# Designing a minibinder against Vibrionaceae protein YiaL

The binder covers a patch of YiaL where strands, loops and part of a helix meet, offering hydrophobic side chains alongside acidic and other polar ones.

Target sequence: MFIGHIDHLPNQQFLSAALLHKMQLAFDAIAATPELGEKVLIENELSYNIVQGKRTSPLNKAAEIHHQYIDVHLTLDGEEHIGYATQSLEITDESQSNCDLYFGPLEEEHYVRLGMGEFAVFFPHEIHKPLCNYRDDIALVTKAIIKIRYDKL

Starting binder, 74 residues: GLEERLRSEGFSEQEIEQILALARFGRFAMRKIPLSDEAARDAVLRQQAEALSRKNGEVSERVLAAVRELLRER

The binder's helix 2 supplies most starting contacts. Its F25 and F28 lie against target L76 and neighbouring residues, while binder R27, R31 and, from helix 3, K55 pair with target D77, D7 and E35, respectively.

All structures and binding effects here come from computation, not experiment. Each trial modifies the baseline, the best design so far, and replacements are carried forward only where stated.

## Trial 1

Problem: How does the binder fare with R31L/K55N, in helices 2 and 3?

Solution: It scores far below the baseline. Neither neutral side chain can keep the former salt bridges to target D7 and E35. Losing them may matter, but the variant cannot be placed reliably, and the replacements' effects cannot be separated.

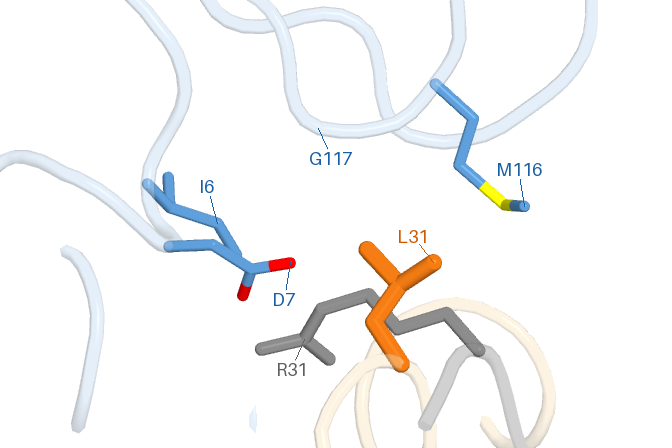
Binder R31L, with the old side chain gray, the new one orange, and target I6, D7, M116 and G117 blue. Dashes in these pictures mark polar contacts in a single prediction; the text goes by what most predictions agree on, which may be fewer bonds.

## Trial 2

Problem: What does F25V, in the binder's helix 2, do?

Solution: It is expected to hurt. Phenylalanine touches target P34, E35, I50, L76 and T142, whereas valine reaches only P34, and binder R24 also loses target T142. Valine is probably too short here, and its branching suits helices poorly.

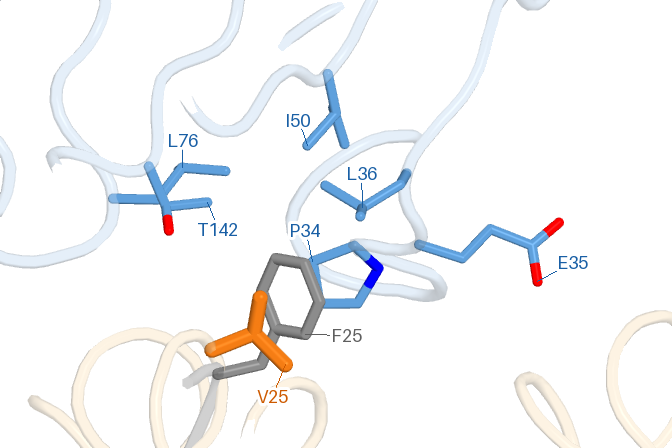
Binder F25V beside target P34, E35, I50, L76 and T142.

## Trial 3

Problem: What follows from F28Y/K32D, in the binder's helix 2 and the next loop?

Solution: The pair is predicted to diminish binding sharply. Binder F28 rests against target I6, A31, L76 and M116, and binder K32 against target D7. No dependable arrangement emerges for the variant, so a buried hydroxyl and repulsion from D7 are only possible causes.

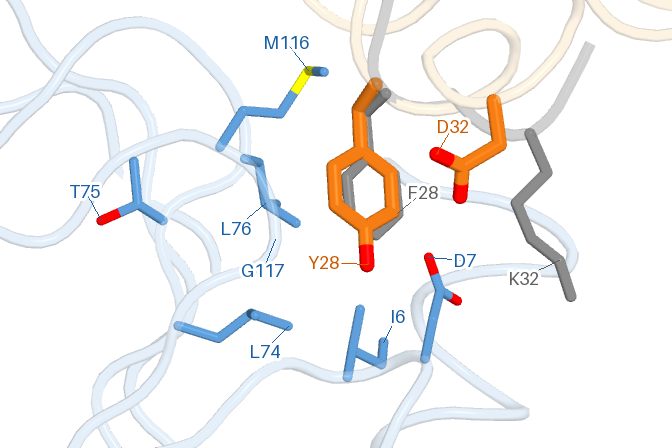
Binder F28Y/K32D laid onto the baseline's pose, with target I6, D7, L76 and M116.

## Trial 4

Problem: How does F28N/K32E perform at the same binder positions?

Solution: It scores far below the baseline, and its placement is uncertain. Asparagine offers little hydrophobic surface to target I6 and L76, and glutamate could repel target D7. Either or both may be responsible.

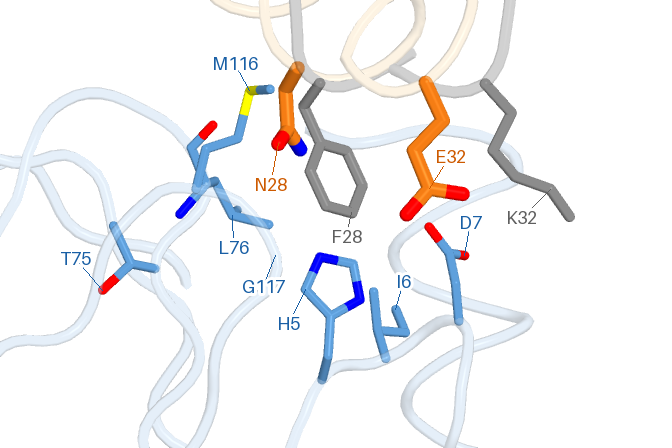
Binder F28N/K32E superimposed on the baseline's pose, near target I6, D7, L76 and M116.

## Trial 5

Problem: What happens when F25E puts an acid on the binder's helix 2?

Solution: Binding is predicted to diminish. Glutamate still touches target P34 and E35 but gives up I50, L76 and T142. Its negative charge sits near E35, so repulsion probably compounds the lost packing.

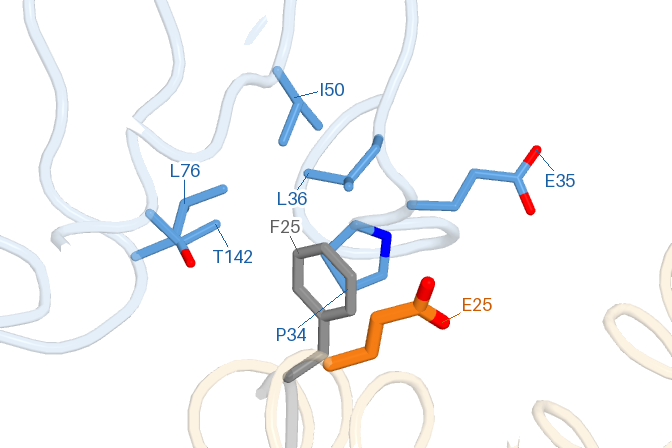
Binder F25E with target P34, E35, I50 and L76.

## Trial 6

Problem: F25W enlarges the aromatic side chain at that binder position. What results?

Solution: The replacement is expected to hurt greatly. Tryptophan retains target P34, I50 and L76 while losing E35 and T142. The larger ring system may fit awkwardly, though these contacts hardly explain so steep a drop.

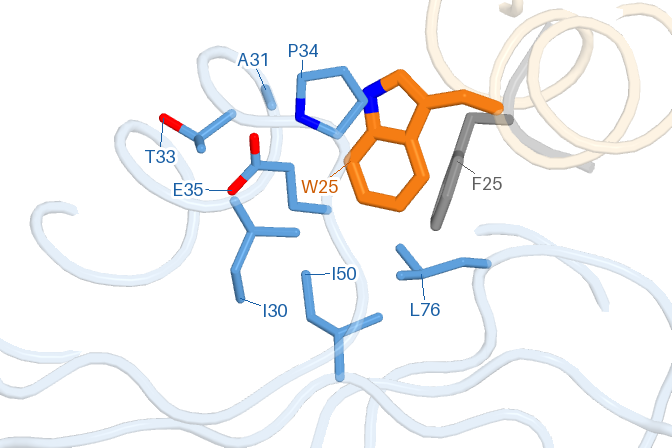
Binder F25W among target P34, E35, I50 and L76.

## Trial 7

Problem: What is the effect of R27Q/K55A, in the binder's helices 2 and 3?

Solution: The variant scores below the baseline. Binder Q27 lies against target M116 instead of pairing with D77, and binder A55 only grazes target E35. Binder Q48 gains a hydrogen bond to the target's A31 backbone and contact with P34, apparently too little to offset the lost salt bridges.

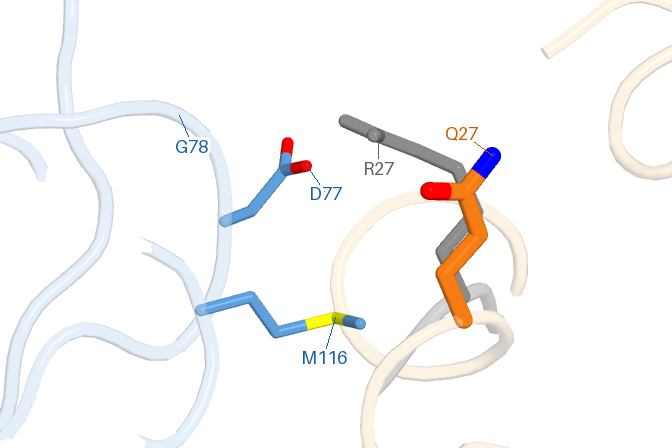
Binder R27Q near target D77, G78 and M116.

## Trial 8

Problem: How do the adjacent replacements R24L/F25Y fare on the binder's helix 2?

Solution: Together they are predicted to diminish binding greatly. Leucine replaces an arginine that rests on target L36 and T142, and tyrosine adds a hydroxyl to a ring near target I50. Without a trustworthy model of the complex, the cause stays open.

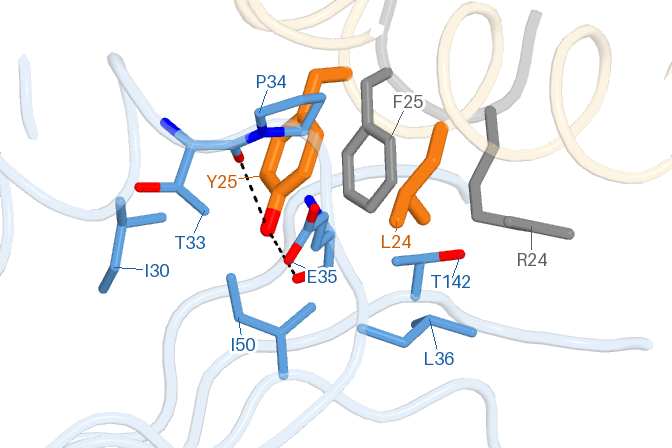
Binder R24L/F25Y with target P34, L36, I50 and T142.

## Trial 9

Problem: What does R74K do at the binder's C-terminus?

Solution: It scores about level with the baseline. Neither side chain keeps steady contact with the target, and the charge is conserved, so the interface presumably feels little difference.

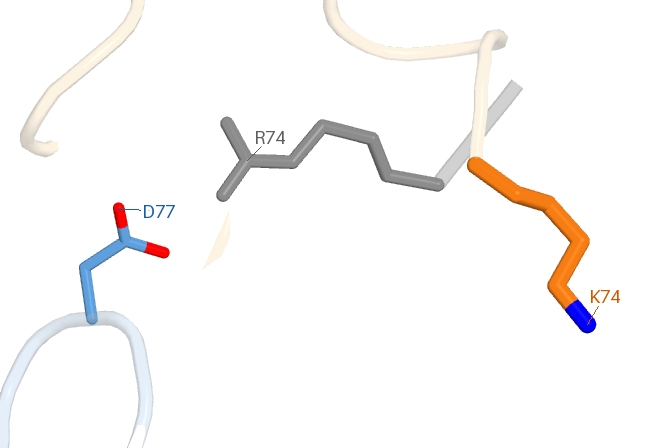
Binder R74K shown with target D77.

## Trial 10

Problem: How does R27K/F28I, in the binder's helix 2, compare with the baseline?

Solution: It scores far below, with no reliable bound position. Lysine might pair less well than arginine with target D77, and isoleucine may not cover target I6, L76 and M116 as a flat ring does. Conserving charge or hydrophobicity does not conserve shape.

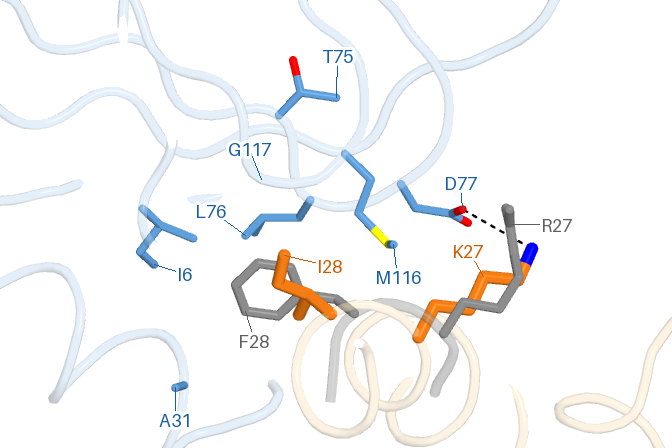
Binder R27K/F28I beside target I6, L76, D77 and M116.

## Trial 11

Problem: What comes of F25Q, a neutral polar replacement on the binder's helix 2?

Solution: It is expected to hurt badly. Glutamine keeps only target P34 and E35, while binder R24 loses target L36 and binder F28 loses target M116. An uncharged side chain also faring poorly suggests that repulsion is not the only difficulty for polar residues here.

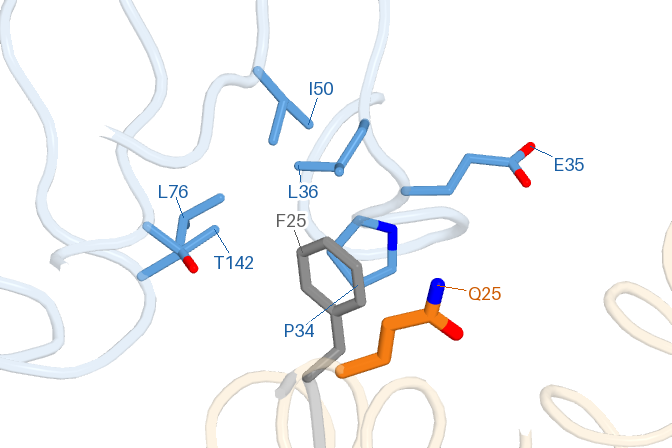
Binder F25Q near target P34, E35, L36 and I50.

## Trial 12

Problem: R24S/F28W shrinks one side chain on the binder's helix 2 and enlarges another. What results?

Solution: The pair is predicted to boost binding and becomes the baseline. Where arginine leaned on target L36 and T142, serine hydrogen-bonds to Q52, D77 and T142. Tryptophan keeps target I6, L76 and M116, trading A31 for P34 and G117. The binder's L20 backbone gains a hydrogen bond to target Q52, and the salt bridge to target D7 passes from binder R31 to K32. Better polar pairing and broader packing may both contribute, but neither is isolated here.

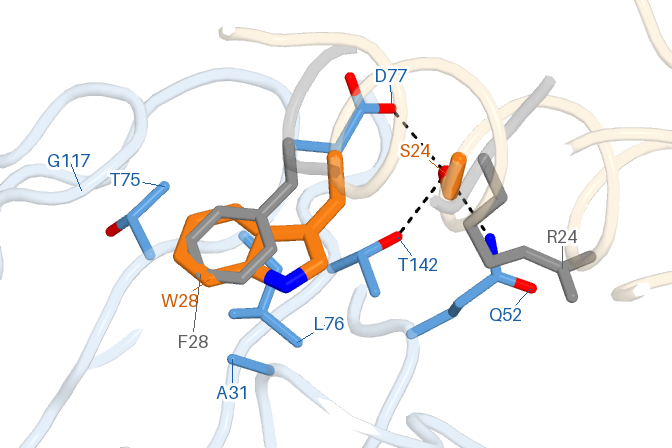
Binder R24S/F28W with target Q52, L76, D77, G117 and T142.

## Trial 13

Problem: On this new baseline, what does L20F/Q48E do in the binder's helices 2 and 3?

Solution: It is expected to hurt. Binder L20 contacts target L140 and hydrogen-bonds through its backbone to target Q52, while phenylalanine merely brushes both. Binder position 48 skims target P34 before and after. The visible loss is at position 20, although the added charge could also count.

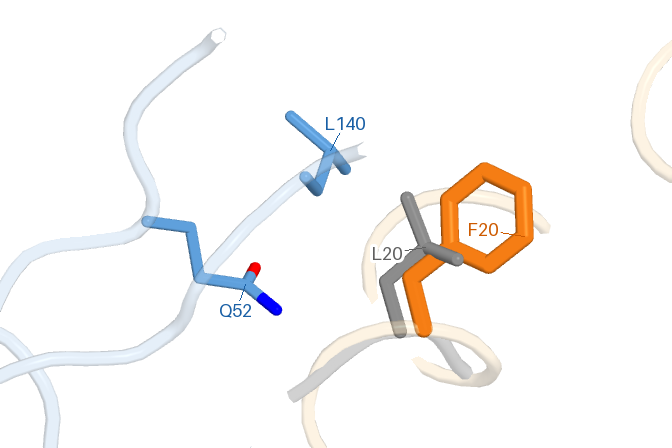
Binder L20F next to target Q52 and L140.

## Trial 14

Problem: How does the binder respond to F25Y/K55H, in helices 2 and 3?

Solution: It scores below the baseline. The ring shifts from target P34, E35 and I50 toward Q52 and T142, keeping L36. Histidine lacks lysine's salt bridge to target E35. Binder L20 and S24 lose their hydrogen bonds to target Q52, and new ones from binder A21 and Q48 apparently do not compensate.

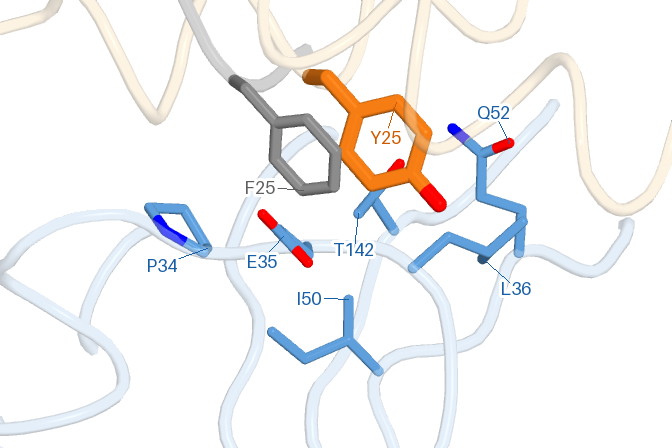
Binder F25Y among target P34, L36, Q52 and T142.

## Trial 15

Problem: What follows from L20I/S24H, a turn apart on the binder's helix 2?

Solution: Binding is predicted to diminish steeply, and the variant has no convincing docked arrangement. Histidine may crowd the space serine occupies among target Q52, D77 and T142, while isoleucine could disturb leucine's fit against target L140.

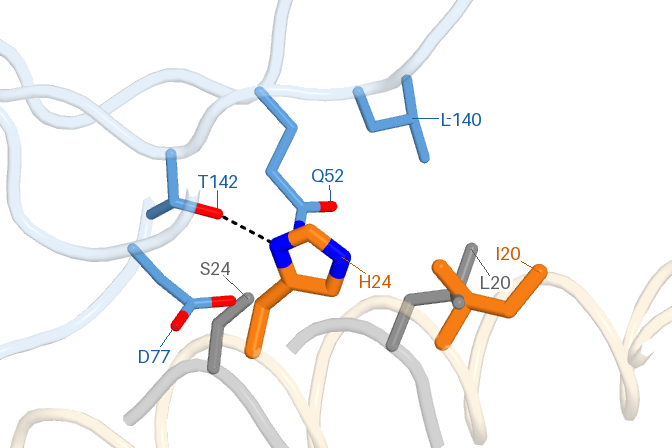
Binder L20I/S24H with target Q52, D77, L140 and T142.

## Trial 16

Problem: A21T adds a hydroxyl and a methyl group to the binder's helix 2. What changes?

Solution: Predicted binding stays about the same, and the baseline stands. Alanine hardly reaches target L36 and Q52, whereas threonine contacts Q52 and hydrogen-bonds to it. However, binder L20 and S24 lose their own bonds to that glutamine, suggesting an exchange of partners with no net gain.

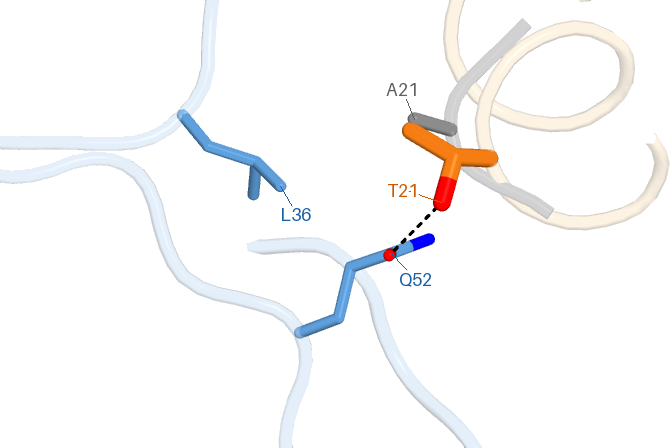
Binder A21T beside target L36 and Q52.

## Trial 17

Problem: What is the effect of W28M on the binder's helix 2?

Solution: It is expected to hurt severely. Methionine keeps target I6, L76, M116 and G117 but loses P34, and binder S24 loses its hydrogen bond to target Q52. Binder R31 regains its salt bridge to target D7, yet a slender, flexible chain seems a poor substitute for a broad, rigid ring.

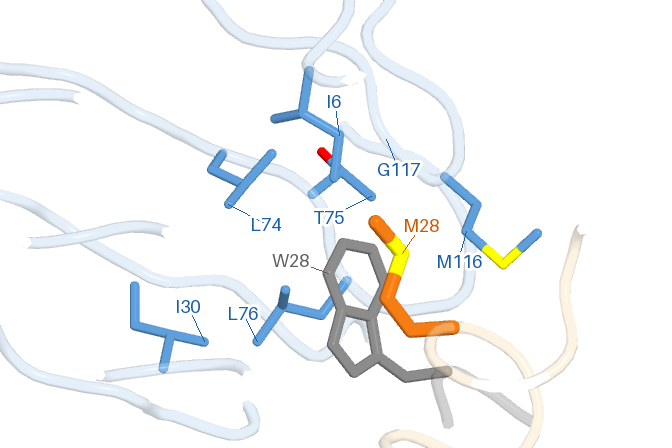
Binder W28M among target I6, L76, M116 and G117.

## Trial 18

Problem: How does S24N, another polar residue for the binder's helix 2, fare?

Solution: It scores far below the baseline and cannot be positioned with confidence. Asparagine can form hydrogen bonds, but it may be too bulky to reproduce serine's links to target Q52, D77 and T142. Polarity alone appears insufficient.

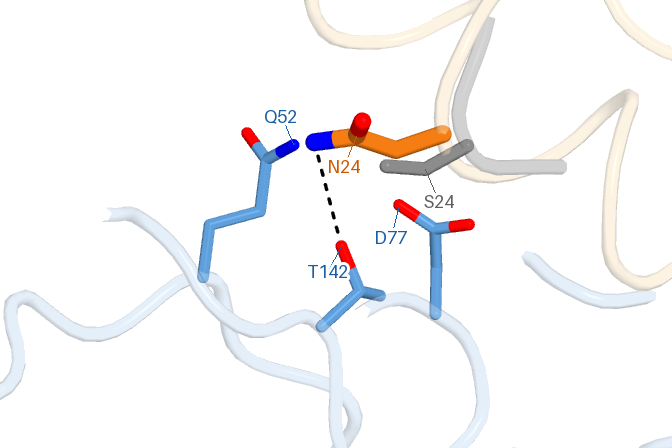
Binder S24N near target Q52, D77 and T142.

## Trial 19

Problem: What happens when F25L makes this position on the binder's helix 2 aliphatic?

Solution: The replacement is expected to help and joins the baseline. Leucine keeps target P34 and L36 but gives up E35 and I50. Meanwhile, binder W28 settles against target I30 and hydrogen-bonds to its backbone, and binder A51 meets target E35. The benefit may be indirect, with leucine staying hydrophobic while letting the nearby tryptophan seat better.

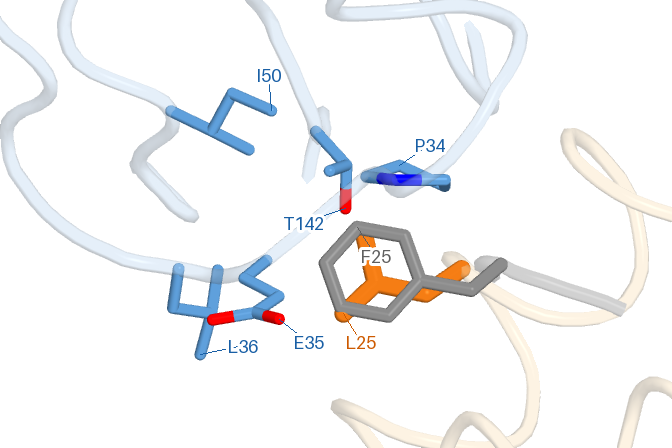
Binder F25L with target P34, E35, L36 and I50.

## What the target favors

The best design carries R24S/F25L/F28W and scores far above the start, with a confidently predicted interface.

Final sequence: GLEERLRSEGFSEQEIEQILALASLGRWAMRKIPLSDEAARDAVLRQQAEALSRKNGEVSERVLAAVRELLRER

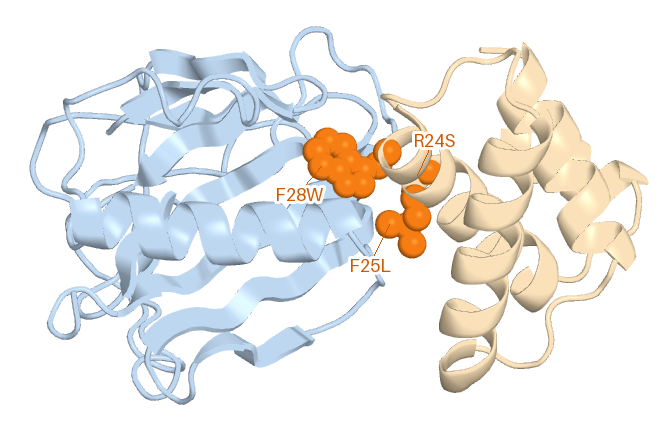
The final complex, with the target pale blue, the binder pale orange and the R24S/F25L/F28W side chains as orange spheres.

The predictions favor an interface carried by binder positions 24, 25 and 28. Position 24 suits a small hydrogen-bonding serine beside target Q52, D77 and T142. Position 28 suits tryptophan, which spreads over target I6, I30, P34, L74, L76, M116 and G117 and bonds to the I30 backbone. With those in place, position 25 prefers a medium-sized hydrophobic leucine against target P34 and L36.

Around this core, the predictions favor keeping binder L20 and positive charges facing the target's acids, although the evidence comes from paired replacements. In the final model, binder R27, K32 and R54 pair with target D77, D7 and E35, respectively, and binder K55 hydrogen-bonds to the target's L36 backbone.

The predictions argue against asparagine at binder position 24, methionine at 28 and, at least in the starting context, valine, tryptophan, glutamate or glutamine at 25. Less certainly, they disfavor histidine at 24, tyrosine at 25, tyrosine, asparagine or isoleucine at 28, and an acid at 32 beside target D7.